Target, the bacterial hydrogenase maturation peptidase HycI: MPNLKTELKKKLKDATRIAVLGVGSELRCDDVAGLLVAENLKKQLEKRKNPKAKIFIGYTAPENLSGEIIKYKPTHIIIIDSADAGKKAGSIMLINYEEIGGISFSTHKLPLKMMVDYLLQSLKTGIVMIGIQPKTLKFGECISKEVKKSIDQITKTILEII

Starting design, a 74-residue minibinder: MIIDANKLKSGKVYSALAKKNGKNLIFLPKLQPDGKVILFASIGKDKKRAEHGEYELESPEEAVEKVEEIIEEN

Co-folded model of the target and the binder:
């Protein structure tokens, strides 16, 4: 990915209230990536005064948080999930709303589509989706080296912007 | 009524959320060129999980009936 920070800054131009939503499964190796980014951000934001972001952890059913996200009234929503786009393991992708139906998100495609459609119907908000290419989604708690590096990179980048 | 057959017939994407017994029920109907509707449903189970369904209905009216049925059953 050419400079993730630069591209993310463009998509978050004028953001004043940011919802960060982590999606994934604790039981499917690299499928935990979005959850770990969200958890790491949550810990770091607890140290800040007046953060302009709130962290949501959606697991495999992020649509369950639609009401809470709407109540927060975000100007922008960042969704972080594993995404199989046939790229190198650990590849980081910025995905537009129009591409969600065309990207294979392992077990999360339908929940994400349902949630995003409902959010856009209910809010005037910008959607930014960050995908992480998994190496493996087998049952287990392993995290590949490539995905771990990407988790750290995404976490650092978001913290520098919010 | 959460989903309206007339709005669905207009060909626009229409998403709906219902809350029942503390659960979120979310519906995404997709009108097909042949007049059928593909209905996706999410039935919240707990904080981490939902049960997902996909249904093919013969008409927008049947899709509305299916949504109402799912809501009644949960």
């Amino acid at each position: 990915m050419p400079n993730l920070k630069t591209e993310l800054k463009k998509k978050l131009k004028d953001a004043t209230r940011i919802a960060v939503l982590g999606v994934g499964s604790e039981l499917r190796c690299d499928d935990v990536a979005g959850l770990l980014v969200a958890e790491n951000l949550k810990k770091q934001l607890e140290k800040r005064k007046n953060p302009k972001a709130k962290i949501f952890i959606g697991y495999t059913a992020p649509e369950n948080l639609s009401g809470e996200i709407i109540k927060y009234k975000p100007t922008h929503i960042i969704i972080i999930d594993s995404a199989d786009a046939g790229k190198k393991a650990g590849s980081i992708m910025l995905i537009n709303y129009e591409e969600i139906g065309g990207i294979s998100f392992s077990t999360h495609k339908l929940p994400l589509k349902m949630m995003v459609d409902y959010l856009l119907q209910s809010l005037k908000t910008g959607i930014v989706m960050i995908g992480i290419q998994p190496k493996t989604l087998k049952f287990g708690e392993c995290i590949s080296k490539e995905v771990k590096k990407s988790i750290d990179q995404i976490t650092k980048t978001i913290l520098e912007i919010i | 009524m959460i989903i309206d057959a007339n709005k669905l017939k207009s060909g626009k994407v229409y998403s709906a959320l219902a809350k029942k017994n503390g659960k979120n029920l979310i519906f995404l109907p997709k009108l097909q060129p042949d007049g059928k509707v593909i209905l996706f449903a999410s039935i919240g189970k707990d904080k981490k999980r939902a049960e997902h369904g996909e249904y093919e209905l013969e008409s927008p009216e049947e899709a509305v009936e299916k949504v109402e049925e799912i809501i009644e059953e949960n």

The binder lays a four-stranded sheet against a target surface that includes helical residues Glu63, Asn64, Leu110, Met114, Asp117, Tyr118 and Gln121, and loop residues Glu26, Tyr59 and Thr60. All structures and outcomes here come from computation, with no laboratory measurement. Each round edits the working design, the best so far, and is compared with it.

## Round 1

Problem: What does L17F/I26A/K48R do to the starting design?

Solution: Predicted affinity decreases, and the binder cannot be placed reliably. Originally, binder Leu17 rests on target Tyr118, and binder Ile26 on target Glu63 and Met114. Binder Lys48, in a loop, forms a salt bridge with target Glu26. Arginine keeps that charge but changes its geometry, while the other edits resize nonpolar contacts. Any of the three could be responsible.

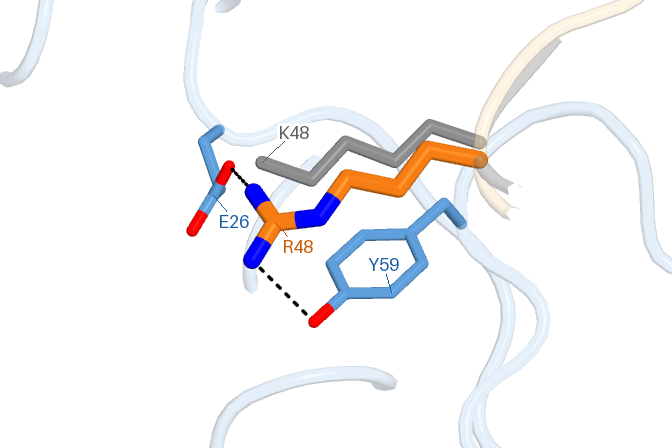
K48R near target Glu26 and Tyr59, with the old side chain gray, the new one orange and target residues blue. In every panel, a dashed line is a polar contact in that particular model; the text goes by what most predictions agree on, which may be fewer bonds.

## Round 2

Problem: How does I26E/K48L fare?

Solution: It is far less likely to bind, by the model, and its pose is uncertain. Glutamate on strand 2 would bring negative charge close to target Glu63, and leucine cannot pair with target Glu26 as lysine does. Both plausibly hurt.

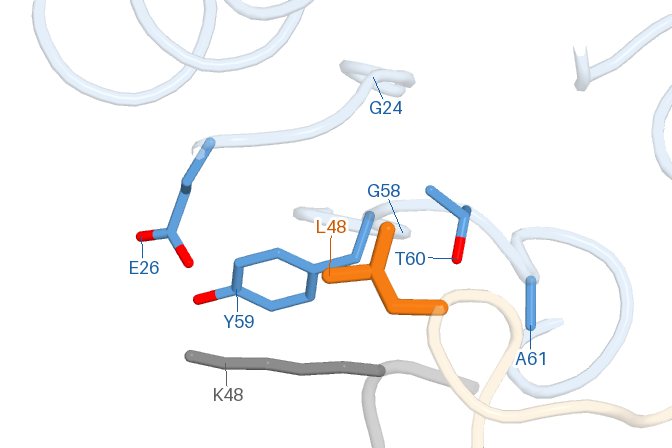
K48L, overlaid on the earlier pose, near target Glu26, Tyr59 and Thr60.

## Round 3

Problem: What follows from S15A/L28F, on strands 1 and 2?

Solution: The pair is predicted to be beneficial and enters the working design. Binder Ala15 still touches target Tyr118, though the backbone hydrogen bond to target Gln121 goes. Binder position 28 keeps target Met114 and trades Asp117 for Leu110, fittingly greasy surroundings for an aromatic ring. Binder Lys30 also no longer sits near the like-charged target Lys113. Neither edit can be credited alone.

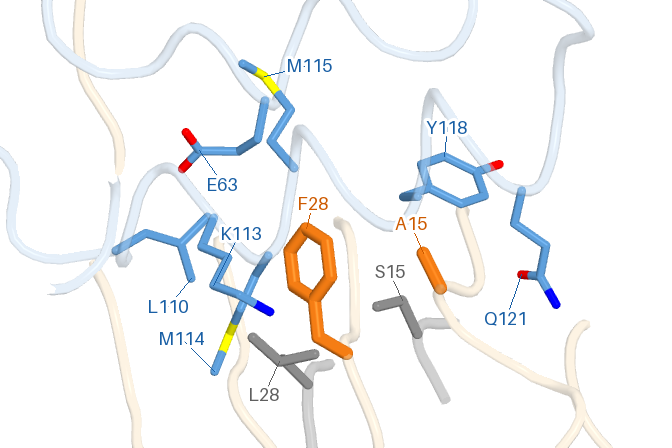
S15A/L28F with target Leu110, Met114, Tyr118 and Gln121.

## Round 4

Problem: What about Y14G/F28E/F40I, across three strands?

Solution: Predicted affinity decreases sharply, with no dependable pose. Glycine removes the binder ring lying against target Asp117, Tyr118 and Gln121. Both binder phenylalanines cover target Leu110 and Met114, and putting a charge in place of one probably suits that nonpolar patch poorly.

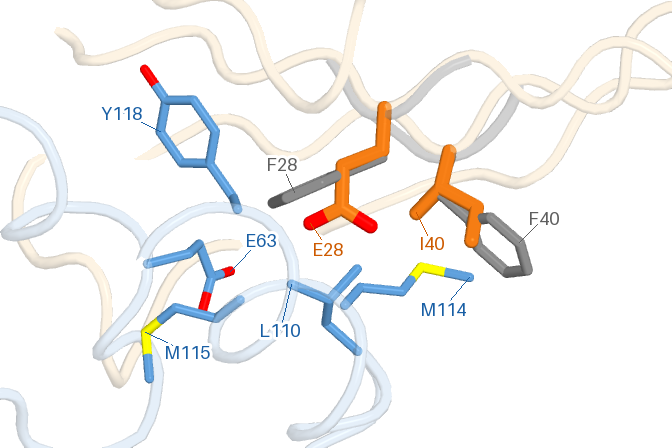
F28E/F40I, overlaid on the earlier pose, near target Leu110 and Met114.

## Round 5

Problem: What is the effect of the loop edit K12L?

Solution: This edit is predicted to be deleterious. Binder Lys12 only grazes target Gln121, and leucine finds no lasting partner. Binder Tyr14 loses its contact with Gln121, but other contacts form, including binder Phe28 with target Met115, so the contacts give no clear explanation.

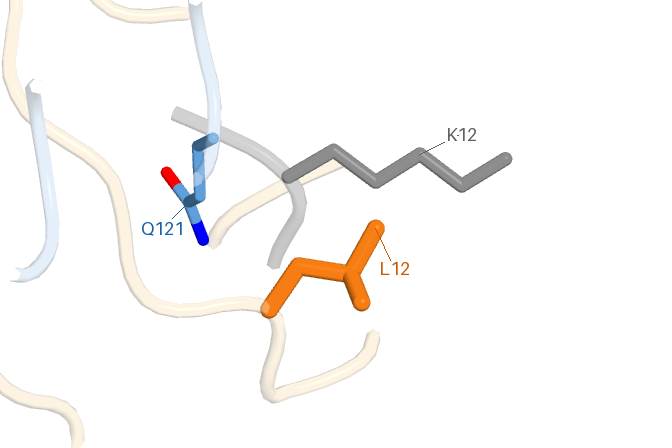
K12L beside target Gln121.

## Round 6

Problem: How does the complex respond to L17Q/F28N?

Solution: The edits are predicted to destabilize it greatly, leaving the binder's placement in doubt. Polar amides replace binder Leu17, against target Tyr118, and binder Phe28, against target Leu110 and Met114. Lost hydrophobic packing is a likely cause.

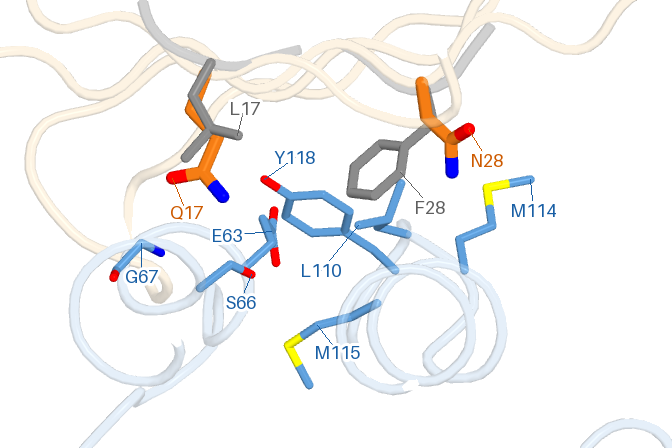
L17Q/F28N, overlaid on the earlier pose, near target Leu110, Met114 and Tyr118.

## Round 7

Problem: What does P29L/G44L/H52A bring to strands 2, 3 and 4?

Solution: Predicted affinity increases, and all three edits are carried forward. Binder Leu44 packs against target Asn64, which glycine hardly reached. Binder Ala52 retains target Lys109 but gives up histidine's hydrogen bond to Glu63 and contact with Leu110. Binder Leu29 only brushes target Met114, though replacing proline may regularize the strand. Binder Val13 also settles against target Tyr118 and forms a backbone hydrogen bond to Gln121. The individual contributions are unresolved.

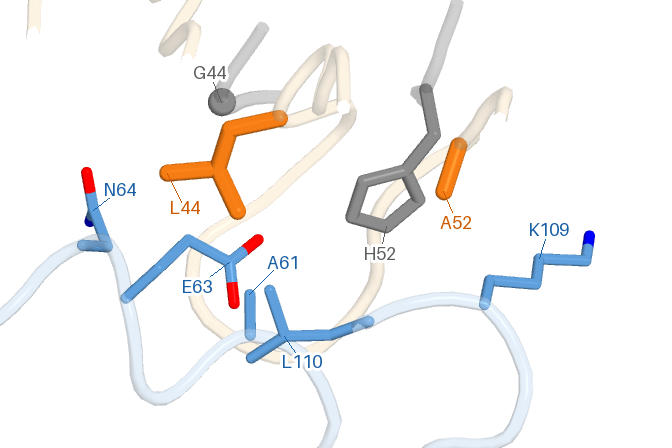
G44L/H52A with target Glu63, Asn64, Lys109 and Leu110.

## Round 8

Problem: Where does K12S/F28M/A50W leave the design?

Solution: By the model, it is much less likely to bind. Binder Ser12 has less contact with target Gln121, and binder Met28 swaps target Met114 for Leu110. On strand 4, binder Trp50 hydrogen-bonds to target Thr60 and touches Lys109, but binder Lys48 loses its hydrogen bonds to Thr60. The bulky ring may displace that loop.

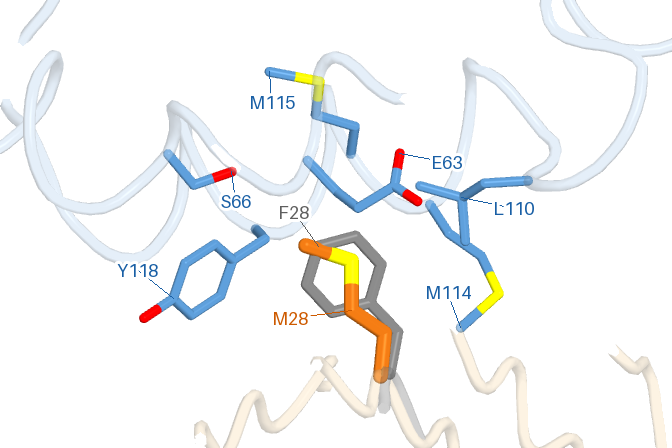
F28M among target Glu63, Leu110, Met114, Met115 and Tyr118.

## Round 9

Problem: What happens with S42Y, on strand 3?

Solution: A large decrease in predicted affinity follows, and no convincing pose emerges. Binder Ser42 fits against target Glu63 and hydrogen-bonds to it. Tyrosine also has a hydroxyl, but on a much larger side chain that probably has no room here.

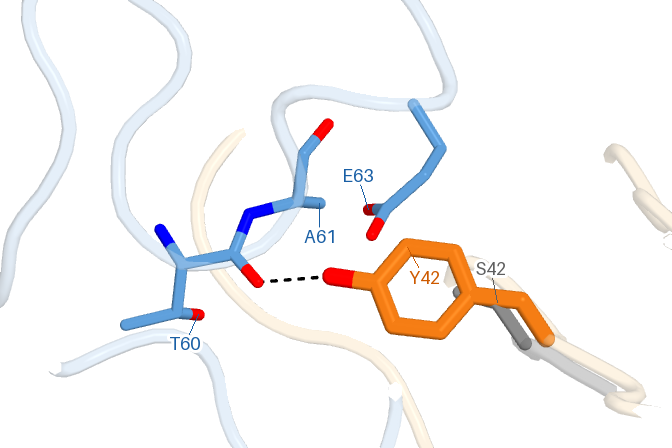
S42Y near target Thr60, Ala61 and Glu63.

## Round 10

Problem: What does L29Q change?

Solution: The complex is predicted to be destabilized. Leucine and glutamine at this binder position both barely reach target Met114, so the contacts do not explain the loss. Leucine may better support the binder's own fold.

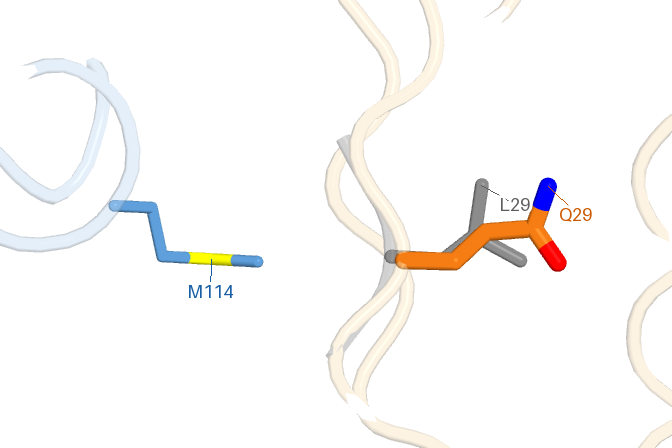
L29Q beside target Met114.

## Round 11

Problem: How does V13A/L44Y/E54D turn out?

Solution: The combination is predicted to be strongly deleterious, with an unreliable pose. It shrinks binder Val13 against target Tyr118, enlarges binder Leu44 against target Asn64, and shortens binder Glu54 beside target Pro111. Gaps or crowding could each contribute.

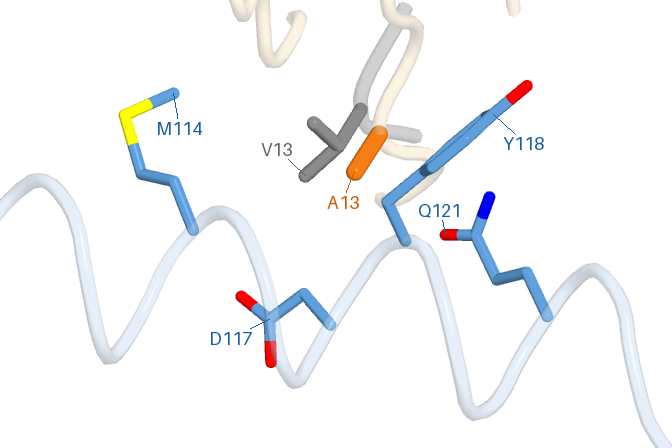
V13A near target Asp117, Tyr118 and Gln121.

## Round 12

Problem: What comes of K30Y/F40W, on strands 2 and 3?

Solution: This variant is less likely to bind, according to the model. Binder Lys30 by now forms a salt bridge with target Asp117, which tyrosine exchanges for contact with target Met114. Binder Trp40 keeps target Leu110 and Pro111 but trades Glu63 for Lys109. The lost charge pair, the added bulk or both may be costly.

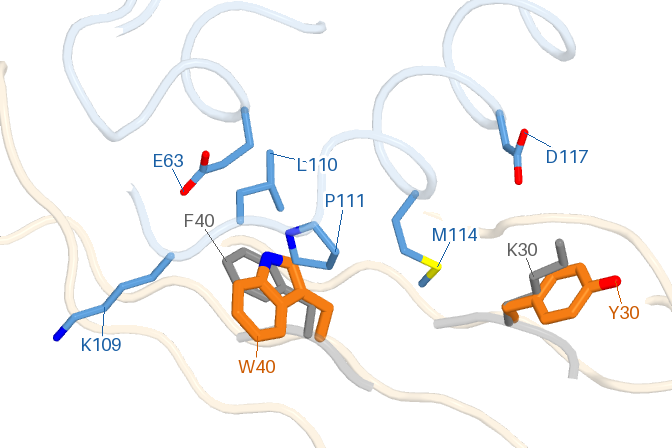
K30Y/F40W with target Lys109, Leu110, Pro111, Met114 and Asp117.

## Round 13

Problem: And F40S?

Solution: It is predicted to stabilize the complex and joins the working design. Binder Ser40 keeps only target Leu110, dropping Glu63 and Pro111, while binder Leu44 gains target Ala61. Removing the ring may let the sheet sit more comfortably, despite less contact at this position.

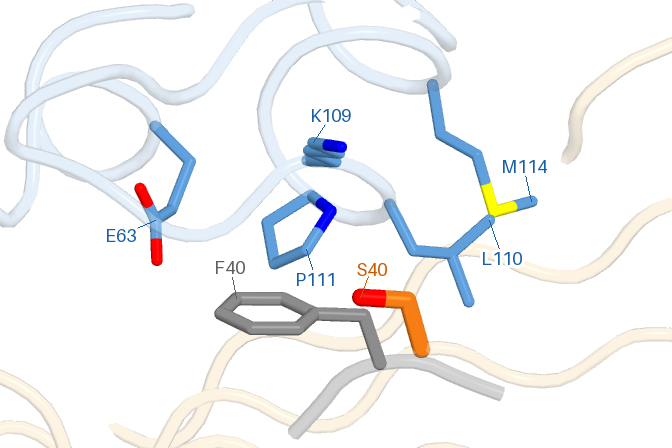
F40S with target Glu63, Leu110 and Pro111.

## Round 14

Problem: What is the result of I26T/L29R, both on strand 2?

Solution: Predicted affinity decreases. Binder Thr26 stays against target Glu63 but replaces packing on Asn64 with a hydrogen bond, and binder Leu44 loses target Ala61. Binder Arg29 remains marginal to target Met114. Since L29Q alone is also unfavorable, losing leucine may account for some of the drop.

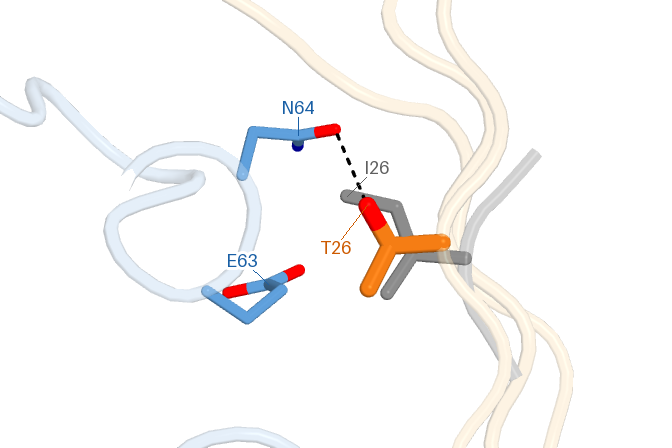
I26T with target Glu63 and Asn64.

## Round 15

Problem: How does K48V/E54K compare?

Solution: The pair is predicted to be deleterious. Binder Val48 scarcely touches target Thr60, forfeiting lysine's salt bridge to Glu26, packing on Tyr59 and hydrogen bonds to Thr60. Binder position 54 touches target Leu110 with either charge, making K48V the likelier cause.

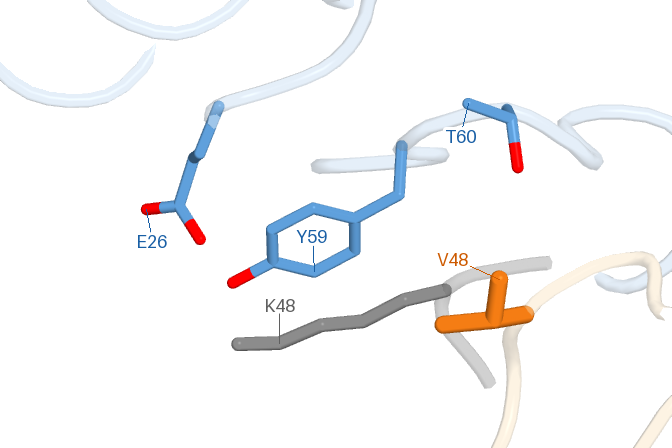
K48V near target Glu26, Tyr59 and Thr60.

## Round 16

Problem: What does N24K/L31K/P33K do?

Solution: The design is more likely to bind, by the model, and the edits are kept. Binder Lys24 hydrogen-bonds to target Asn64, as asparagine did. Binder positions 31 and 33 have no persistent target contact before or after, and binder Leu44 loses target Ala61. The contacts leave the gain unexplained, though added positive charge might complement the site's acidic residues.

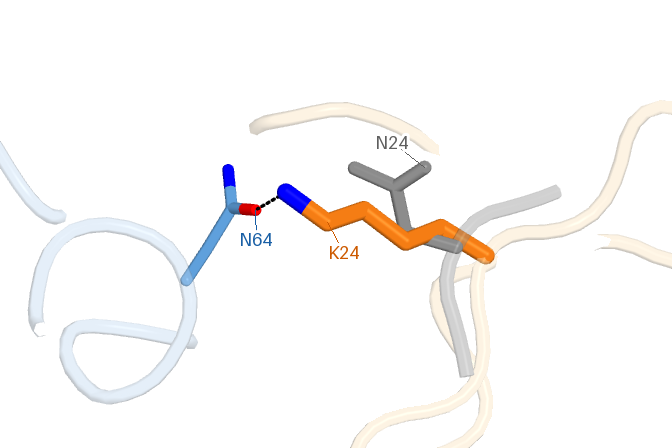
N24K beside target Asn64.

## The final design

The best design overall carries S15A/N24K/L28F/P29L/L31K/P33K/F40S/G44L/H52A: MIIDANKLKSGKVYAALAKKNGKKLIFFLKKQKDGKVILSASILKDKKRAEAGEYELESPEEAVEKVEEIIEEN

By the model, it is far more likely to bind than the starting design, and its interface is predicted with confidence.

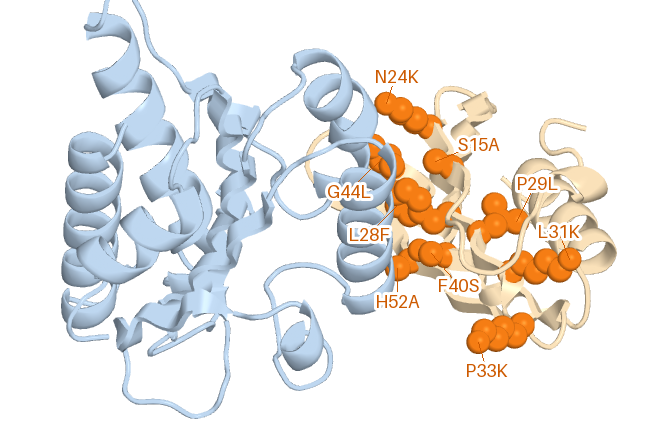
The final complex, target pale blue and binder pale orange, with side chains that differ from the start as orange spheres.

## What the target wants

The predictions favor a nonpolar center, with binder Phe28 against target Met114, Met115 and Tyr118, and binder Val13 and Ala15 also meeting Tyr118. Aliphatic binder residues Ile26 and Leu44 cover target Asn64. At the edges, the favored design pairs binder Lys48 with target Glu26 and binder Lys30 with target Asp117, while the Lys48 loop hydrogen-bonds to target Thr60. Many of these preferences rest on combined edits.

Single edits give firmer evidence: the predictions prefer serine to an aromatic ring at binder position 40, by target Leu110, and at 42, where it hydrogen-bonds to target Glu63. They also prefer binder Lys12 to leucine and Leu29 to glutamine. The modelled results argue against crowding those serines' positions, putting polar or acidic side chains at binder positions 26 and 28, and giving up either salt bridge.